# Tuning a nanobody against an Actinoplanes DUF4375 protein

The target is a DUF4375 domain-containing protein from Actinoplanes, possibly a single domain of it: MADRDVLRDVWNRACEDEGTGVGDRHLSALLLVDGMVQNGGPNHAADSCEPGQIAAAAAAARYFGMGDLAALIEELPTAASDSGDENAEDRLSAAYHRLMPDGERLDAAFAARYDAAPEDFDPVES

The starting nanobody is: DVQLQESGGGLVQAGGSLRLSCAASGSTSRIGYMGWWRQAPGKEREFVARIAGSGNSYLADSVKGRFTISIDSAENTLALQMNRLKPEDTAVYYCFAHALFNYWGQGTQVTVSS

This is the structural model for those sequences.
């Protein structure tokens, strides 16, 4: 089981879009889109993120073992401002909340993957 | 290392109002969002509301239109304004914050009498 200080350093590095390992890249991609949803809802994520960023976040969700979240992330573009579908925002907001009611699921998925494959992440300075 | 302290709970009659506060201290710069969960005796915890630093919020259907969640950046406190309270709102209300890990307060009791 990884040290909480190590996990914190890896997470903080990912928030700054740093780190070069495949795990670092996935964590950064997922945190970007999750952050957009938390900060402005599915509409904000859909309007602010490029299609490649959405795809990368979905792939990251799968990497962390959250296939249901990945599928939901792939639906985010339907909440774009130019889609004209007001129901998409409410529907996707409710669905996202159901899968991610707080940070506990993401935190646990990250920690489990780190424990299973620490080589996927750049070393942390002690 | 985030410490959370709730306040503002108490006894109120149905139809009344209460305002809960949650003061965050410690390493608060990485907090992504904060919110409230509640737990009534013998029931599972129930999500109430959350708010991001941007001001974007999400409220449970059961409290939409009655509760308002806000952050006071000048006082670094989370607030939950609860209006038109019902007996089913009776619960211990827990503040939470998500940074790397979820941090939780100790809870504050809200009792709504009929």
């Amino acid at each position: 089981m990884a040290d909480r200080d190590v996990l914190r350093d890896v997470w903080n590095r990912a928030c700054e879009d740093e780190g070069t390992g495949v795990g670092d890249r996935h964590l950064s991609a997922l945190l970007l889109v999750d952050g957009m949803v938390q900060n402005g809802g599915p509409n904000h994520a859909a309007d602010s993120c490029e299609p490649g960023q959405i795809a990368a976040a979905a792939a990251a969700a799968r990497y962390f073992g959250m296939g249901d979240l990945a599928a939901l992330i792939e639906e985010l573009p339907t909440a774009a401002s130019d889609s004209g579908d007001e129901n998409a925002e409410d529907r996707l907001s409710a669905a996202y909340h159901r899968l991610m009611p707080d940070g506990e699921r993401l935190d646990a998925a990250f920690a489990a993957r780190y424990d299973a494959a620490p080589e996927d992440f750049d070393p942390v300075e002690s | 290392d985030v410490q959370l302290q709730e306040s503002g709970g108490g006894l109120v009659q149905a139809g009344g109002s209460l305002r809960l506060s949650c003061a965050a201290s410690g390493s608060t710069s990485r907090i992504g969002y904060m919110g409230w969960w509640r737990q009534a005796p013998g029931k599972e915890r129930e999500f109430v509301a959350r708010i991001a630093g941007s001001g974007n919020s999400y409220l449970a259907d059961s409290v939409k239109g009655r509760f308002t969640i806000s952050i006071d950046s000048a006082e670094n406190t989370l607030a939950l304004q609860m209006n038109r309270l019902k007996p089913e709102d009776t619960a211990v209300y827990y503040c939470f914050a998500h940074a790397l890990f979820n941090y939780w307060g100790q809870g504050t009791q809200v009792t709504v009498s009929s």

The site comprises the target's helical stretches Arg4–Glu16, Val37–Asn39, Ser93–His97 and Glu104–Phe110, plus loops at Gly40–Gly41 and Pro101–Gly103. Residues are numbered sequentially along each chain, without an antibody numbering scheme.

All structures and outcomes here are computed predictions, and real binding may differ. Each mutant is built on and compared with the reference, the best design so far.

## 1. Positions 33 and 101

Changing tyrosine 33 to threonine in CDR1 and phenylalanine 101 to methionine in CDR3 gives a poorer predicted binder. Tyr33 lies against the target's Gln38 and Asp102 and hydrogen-bonds to the backbone of its Asp102 and Gly103, while Phe101 touches the target's Arg4. The mutant cannot be placed reliably, and either lost ring could be responsible.

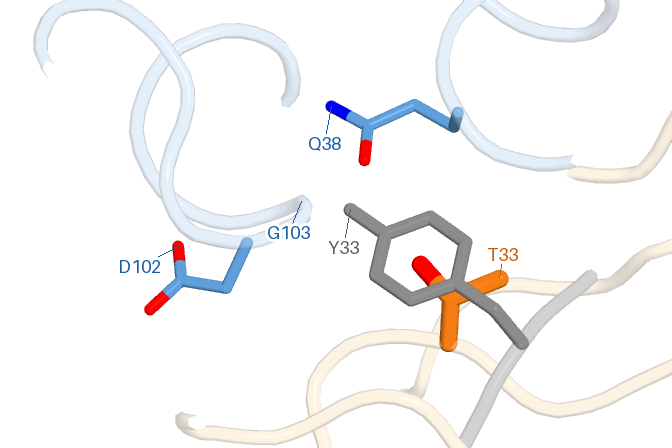
Tyrosine 33 to threonine, with the old side chain gray, the new one orange, and target Gln38, Asp102 and Gly103 blue. These views use one predicted model apiece and draw its polar contacts as dashes; some don't hold up in repeat predictions, and the text doesn't count them.

## 2. Position 100

With leucine 100 to phenylalanine in CDR3, the mutant ranks far higher and becomes the reference. Leucine touches the target's Arg8 and Trp11; the ring also reaches Leu7, Asp107 and Phe110, apparently filling a largely hydrophobic patch between helices. The binder's Trp37 and Phe101 backbone also gain hydrogen bonds, to target Asp102 and Asp107 respectively.

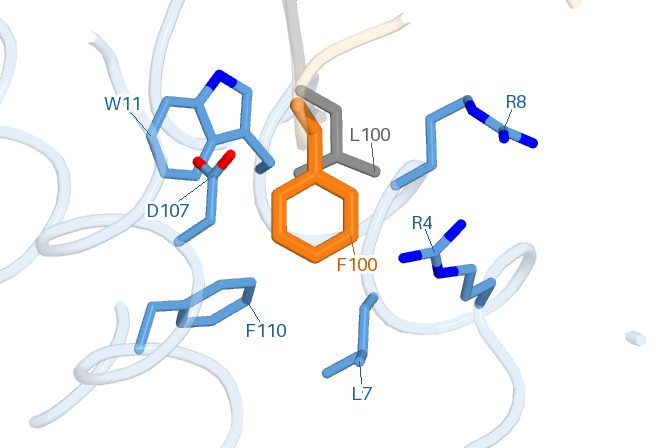
Leucine 100 to phenylalanine beside target Leu7, Arg8, Trp11, Asp107 and Phe110.

## 3. Position 54

Serine 54 to aspartate in CDR2 makes a much poorer predicted binder. Serine rests on the target's Asn39 and hydrogen-bonds to its backbone, whereas the mutant has no dependable pose. A small, neutral hydroxyl may suit this spot better than a carboxylate, which cannot donate a hydrogen bond.

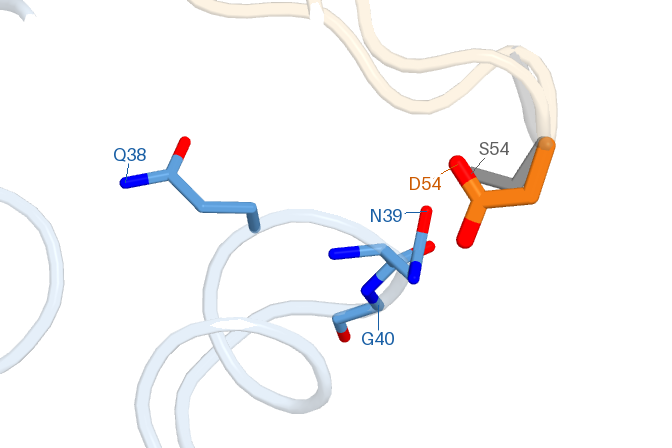
Serine 54 to aspartate, overlaid on the earlier design's pose, near target Gln38, Asn39 and Gly40.

## 4. Position 56

The mutant carrying asparagine 56 to valine in CDR2 ranks far lower. Valine still touches the target's Asn39 and Gly40 but loses the hydrogen bond to its Gln38 backbone, suggesting that this loop needs a polar partner. Elsewhere, binder Asp1 loses a salt bridge to target Arg8, and binder Tyr58 leaves target Ser93.

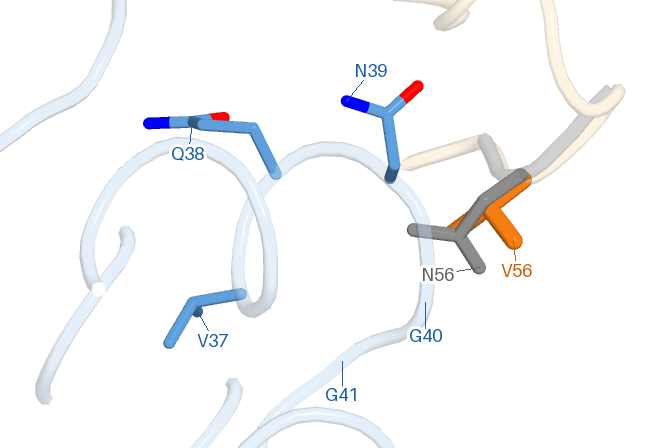
Asparagine 56 to valine beside target Gln38, Asn39 and Gly40.

## 5. Positions 58 and 100

Tyrosine 58 to leucine in CDR2, paired with phenylalanine 100 to tyrosine, ranks far lower. No trustworthy pose emerges. The pair removes a ring from the target's Ser93, Ala94 and His97 and adds a hydroxyl to the one by its Leu7 and Phe110; either could be costly.

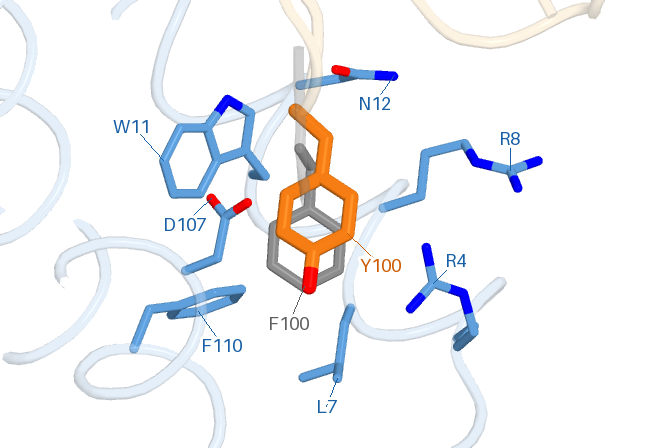
Phenylalanine 100 to tyrosine near target Leu7, Arg8, Trp11 and Phe110.

## 6. Position 102

Asparagine 102 to histidine in CDR3 yields a poorer predicted binder. Histidine keeps a hydrogen bond to the target's Asp102 and adds contacts with that residue and Asp107, while the binder's Asp1 and Tyr103 engage target Arg4. However, binder Phe100 and Phe101 lose their contacts with target Asp107, so the ring may unsettle its neighbours.

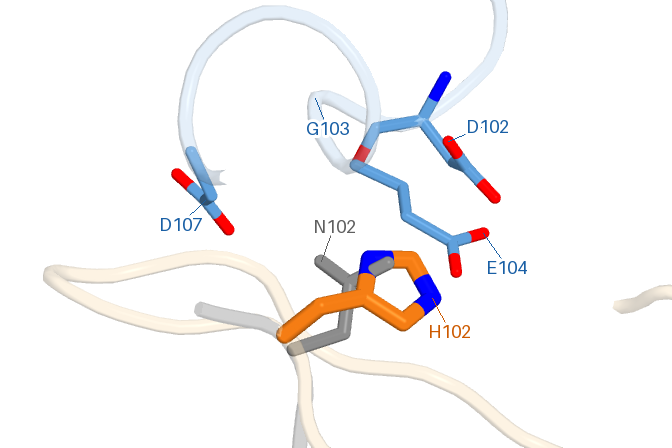
Asparagine 102 to histidine near target Asp102 and Asp107.

## 7. Position 50

Substituting arginine 50 to leucine in CDR2 drops the mutant far lower in rank. Arginine hydrogen-bonds to the target's Gln38 and His97, linking separate parts of the site. Leucine can make neither bond, which probably explains why its pose is uncertain.

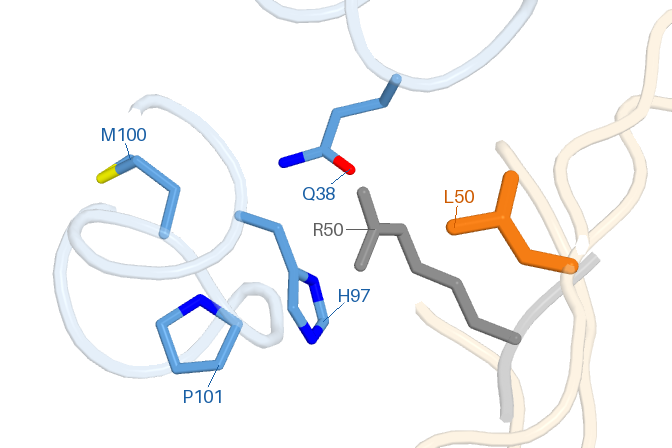
Arginine 50 to leucine near target Gln38, His97 and Pro101.

## 8. Position 96

The phenylalanine 96 to leucine mutant, altered at the base of CDR3, ranks lower. The ring lies against the target's Asp102, which leucine only grazes, and binder Trp37 loses its hydrogen bond to that residue. A new salt bridge from binder Asp1 to target Arg4 apparently does not compensate.

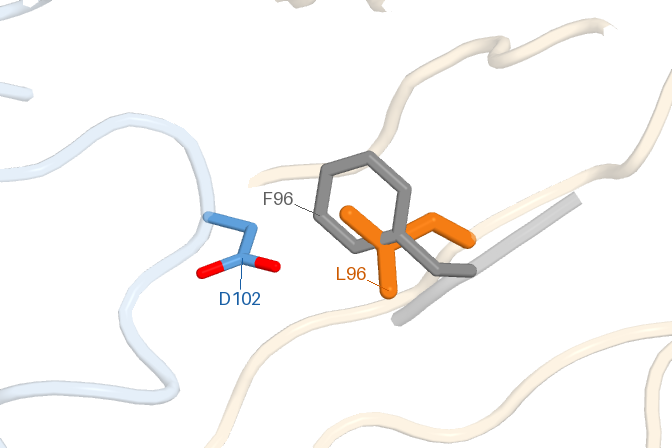
Phenylalanine 96 to leucine beside target Asp102.

## 9. Position 30

A change of arginine 30 to aspartate in CDR1 produces a poorer predicted binder. Arginine touches the target's Asn12 and forms a salt bridge with its Glu16. Short, negative aspartate hardly reaches the first and cannot pair with the second, the likely cause. Binder Trp37 also loses its bond to target Asp102.

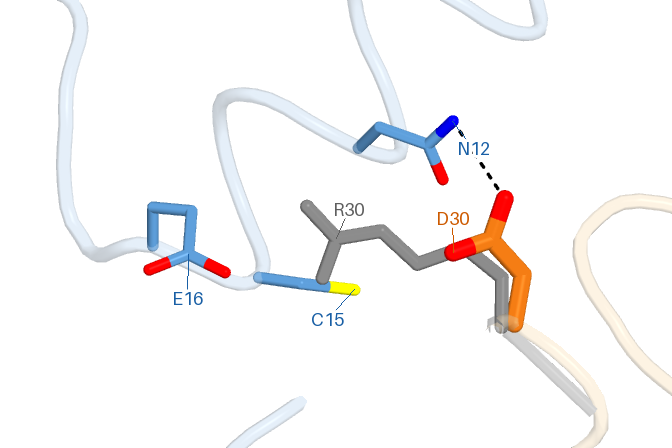
Arginine 30 to aspartate near target Asn12 and Glu16.

## 10. Position 98

Histidine 98 to arginine in CDR3 gives a better predicted binder, now the reference. Histidine touches the target's Trp11 and Gly103 and hydrogen-bonds to its Asp107. Arginine leaves Trp11 but forms a salt bridge with Asp107 and bonds to the Gly103 backbone. Positive charge seems to suit this acidic patch, even though binder Tyr33 and Trp37 lose contacts with the target's Asp102–Gly103 loop.

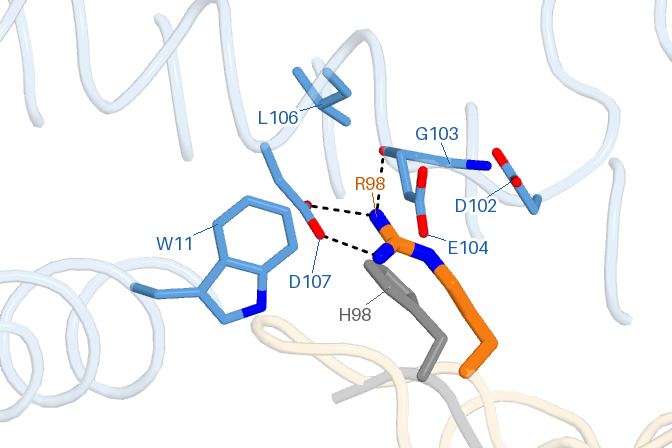
Histidine 98 to arginine near target Trp11, Gly103 and Asp107.

## 11. Positions 50 and 58

Together, arginine 50 to glutamine and tyrosine 58 to leucine rank far lower. Glutamine bonds to the target's Gln38 but not His97, and leucine touches His97 but not Ser93. Binder Phe100 also leaves target Asp107. Both new side chains are shorter, and their effects cannot be separated.

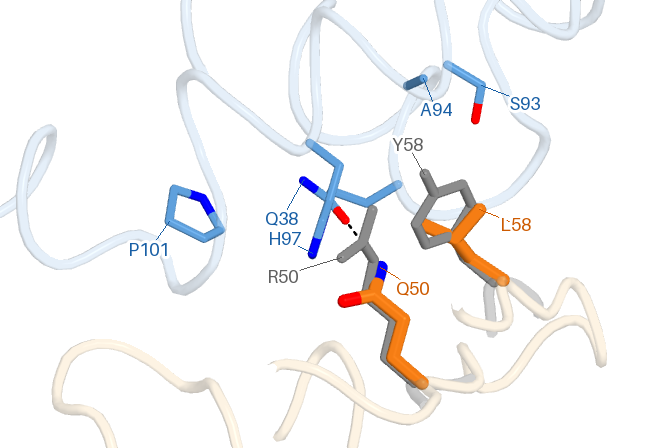
Arginine 50 to glutamine and tyrosine 58 to leucine near target Gln38, Ser93 and His97.

## 12. Positions 33 and 58

Combining tyrosine 33 to arginine with tyrosine 58 to arginine makes a much poorer predicted binder. The arginines still touch the target's Gln38 and His97 respectively, but the Ser93 contact disappears. Binder Arg30, Asn56 and Phe100 lose contacts too, so flexible, charged chains may seat the nanobody less well than rings.

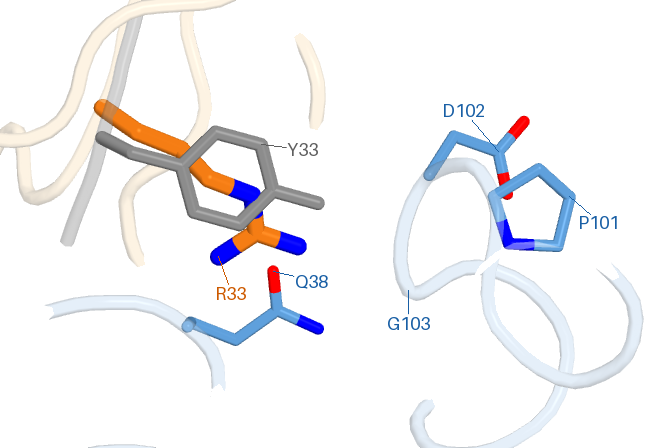
Tyrosine 33 to arginine near target Gln38, Pro101 and Asp102.

## 13. Position 103

Tyrosine 103 to phenylalanine in CDR3 leaves the rank about the same, and the reference keeps tyrosine. The old ring only brushes the target's Arg8 and the new one its Arg4, so the hydroxyl seems to matter little here.

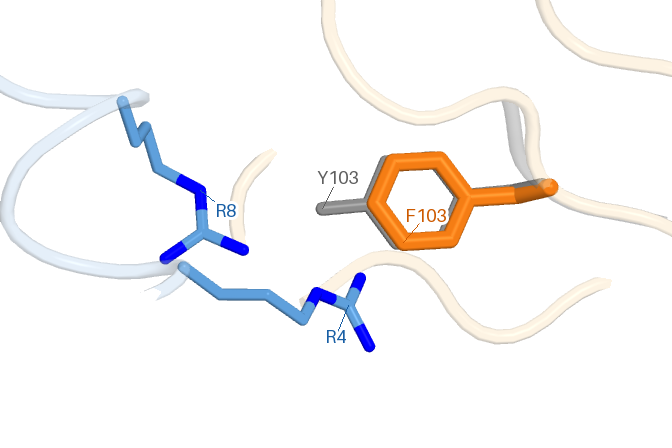
Tyrosine 103 to phenylalanine near target Arg4 and Arg8.

## 14. Position 102

With asparagine 102 to aspartate, the mutant is a far poorer predicted binder. The neutral amide hydrogen-bonds to the backbone of the target's Asp102. The carboxylate bonds to the target's Gly103 backbone instead, which binder Arg98 no longer does, and sits close to target Asp102 and Asp107. Repulsion between like charges probably outweighs the contacts gained.

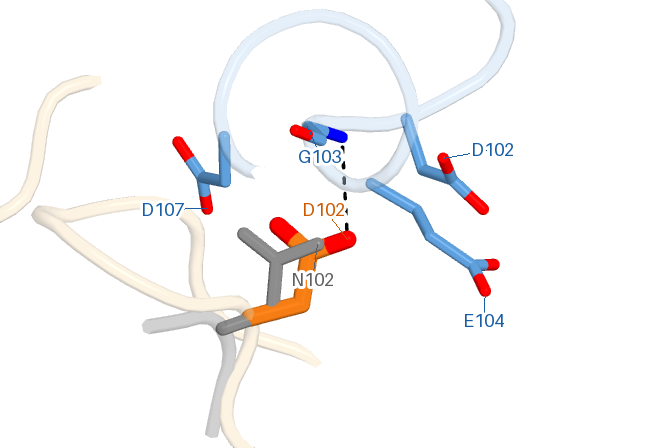
Asparagine 102 to aspartate near target Asp102, Gly103 and Asp107.

## 15. Positions 50 and 54

The mutant with arginine 50 to phenylalanine and serine 54 to asparagine ranks far lower. Its placement is unreliable. Phenylalanine cannot reproduce arginine's bonds to target Gln38 and His97, and asparagine may disturb the fit at target Asn39, but neither effect is isolated.

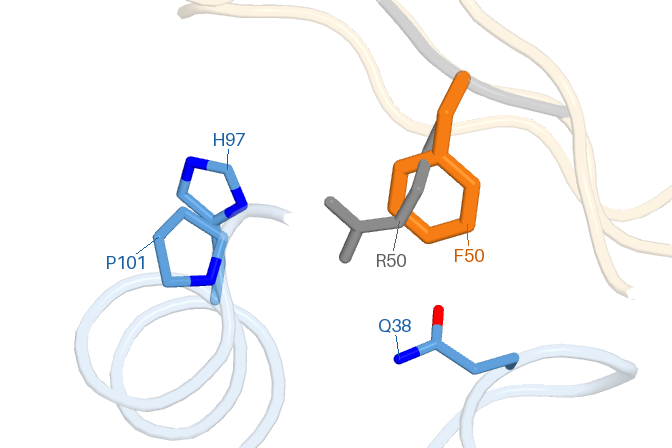
Arginine 50 to phenylalanine, overlaid on the earlier design's pose, near target Gln38 and His97.

## 16. Positions 54 and 58

Serine 54 to glutamate plus tyrosine 58 to histidine gives a much poorer predicted binder. Glutamate touches the target's Asn39 without serine's bond to its backbone, and histidine reaches the target's His97 but not Ser93. Either loss may contribute.

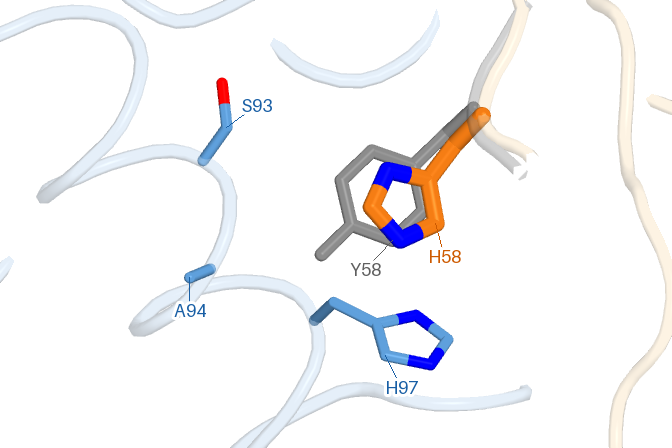
Tyrosine 58 to histidine near target Ser93, Ala94 and His97.

## 17. Position 58

On its own, tyrosine 58 to serine ranks far lower. Serine has no lasting contact with the target, leaving Ser93 and His97 without the ring, and binder Arg50 and Asn56 both lose their bonds to target Gln38. Tyrosine therefore seems to brace CDR2 as well as cover the helix.

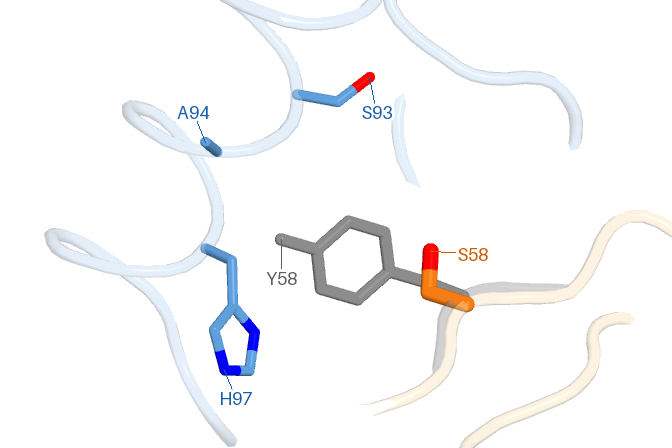
Tyrosine 58 to serine near target Ser93, Ala94 and His97.

## 18. Positions 56 and 100

Asparagine 56 to histidine, together with phenylalanine 100 to leucine, ranks higher and becomes the reference. Histidine keeps the contacts with target Asn39 and Gly40, reaches Gly41, and hydrogen-bonds to that backbone instead of Gln38's. Leucine now touches the same target residues as phenylalanine and adds a backbone bond to Arg8. Binder Arg30 and Phe101 also gain contacts.

Neither substitution can take the credit alone. Leucine reaches further than in the starting design, so the best side chain at 100 may depend on its surroundings.

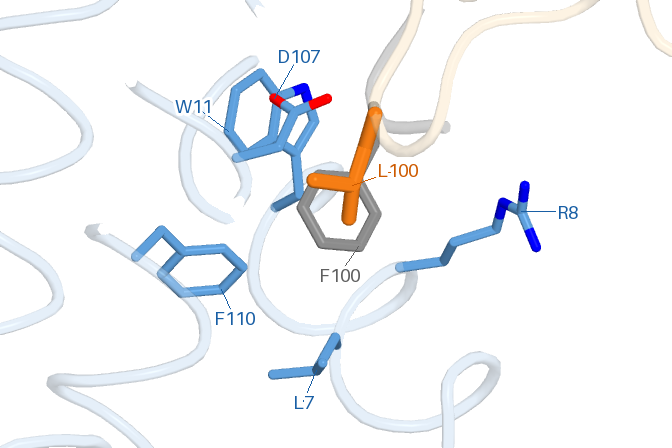
Phenylalanine 100 to leucine beside target Leu7, Arg8, Trp11, Asp107 and Phe110.

## 19. Position 96

Changing phenylalanine 96 to histidine results in a poorer predicted binder. Like leucine earlier, histidine scarcely meets the target's Asp102. Binder Leu100 leaves target Leu7, Asp107 and Phe110 and touches Asn12, while binder Asn102 gains contacts with target Asp102 and Glu104. The larger phenyl ring may help hold CDR3 in place.

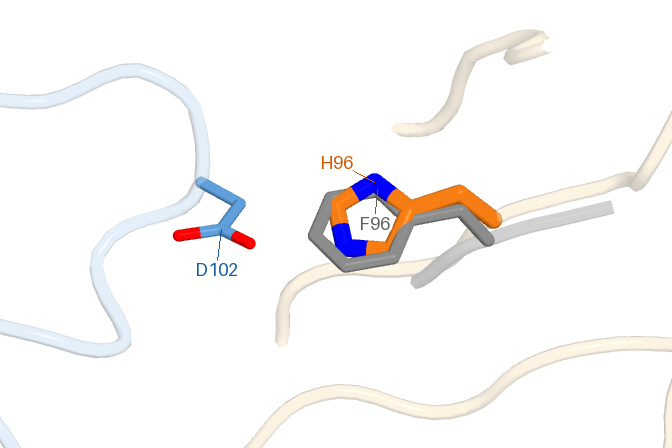
Phenylalanine 96 to histidine beside target Asp102.

## The resulting design

The best design is mutant 18, a far better predicted binder than the start, with a confidently modelled interface. It differs only by asparagine 56 to histidine and histidine 98 to arginine, since position 100 has returned to leucine.

Its sequence is: DVQLQESGGGLVQAGGSLRLSCAASGSTSRIGYMGWWRQAPGKEREFVARIAGSGHSYLADSVKGRFTISIDSAENTLALQMNRLKPEDTAVYYCFARALFNYWGQGTQVTVSS

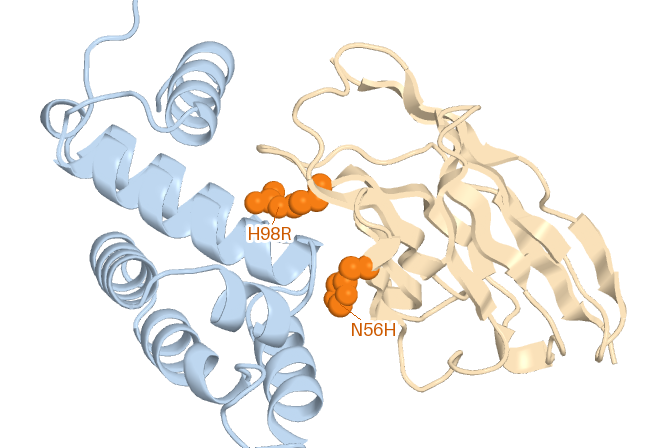
The final complex, with the target pale blue, the binder pale orange and the side chains that differ from the start as orange spheres.

## What this target wants

In CDR3, the predictions favor a hydrophobic residue at 100, leucine or phenylalanine depending on context, against the target's Leu7, Trp11 and Phe110. They also favor Arg98 opposite target Asp107, and Phe96 and neutral Asn102 beside target Asp102.

In CDR2, they favor Arg50 bridging target Gln38 and His97, and Tyr58 over target Ser93 and His97. The target's Asn39–Gly41 backbone appears to want hydrogen-bonding partners: serine at 54, and histidine or asparagine at 56. In CDR1, Arg30 supplies a charge partner for target Glu16. Binder Tyr33 and Phe101 are reasonable to keep, though neither is tested alone.

The predictions argue against acidic residues at binder positions 30, 54 and 102, aliphatic replacements for the hydrogen-bonding side chains at 50 and 56, and smaller side chains at 58 and 96.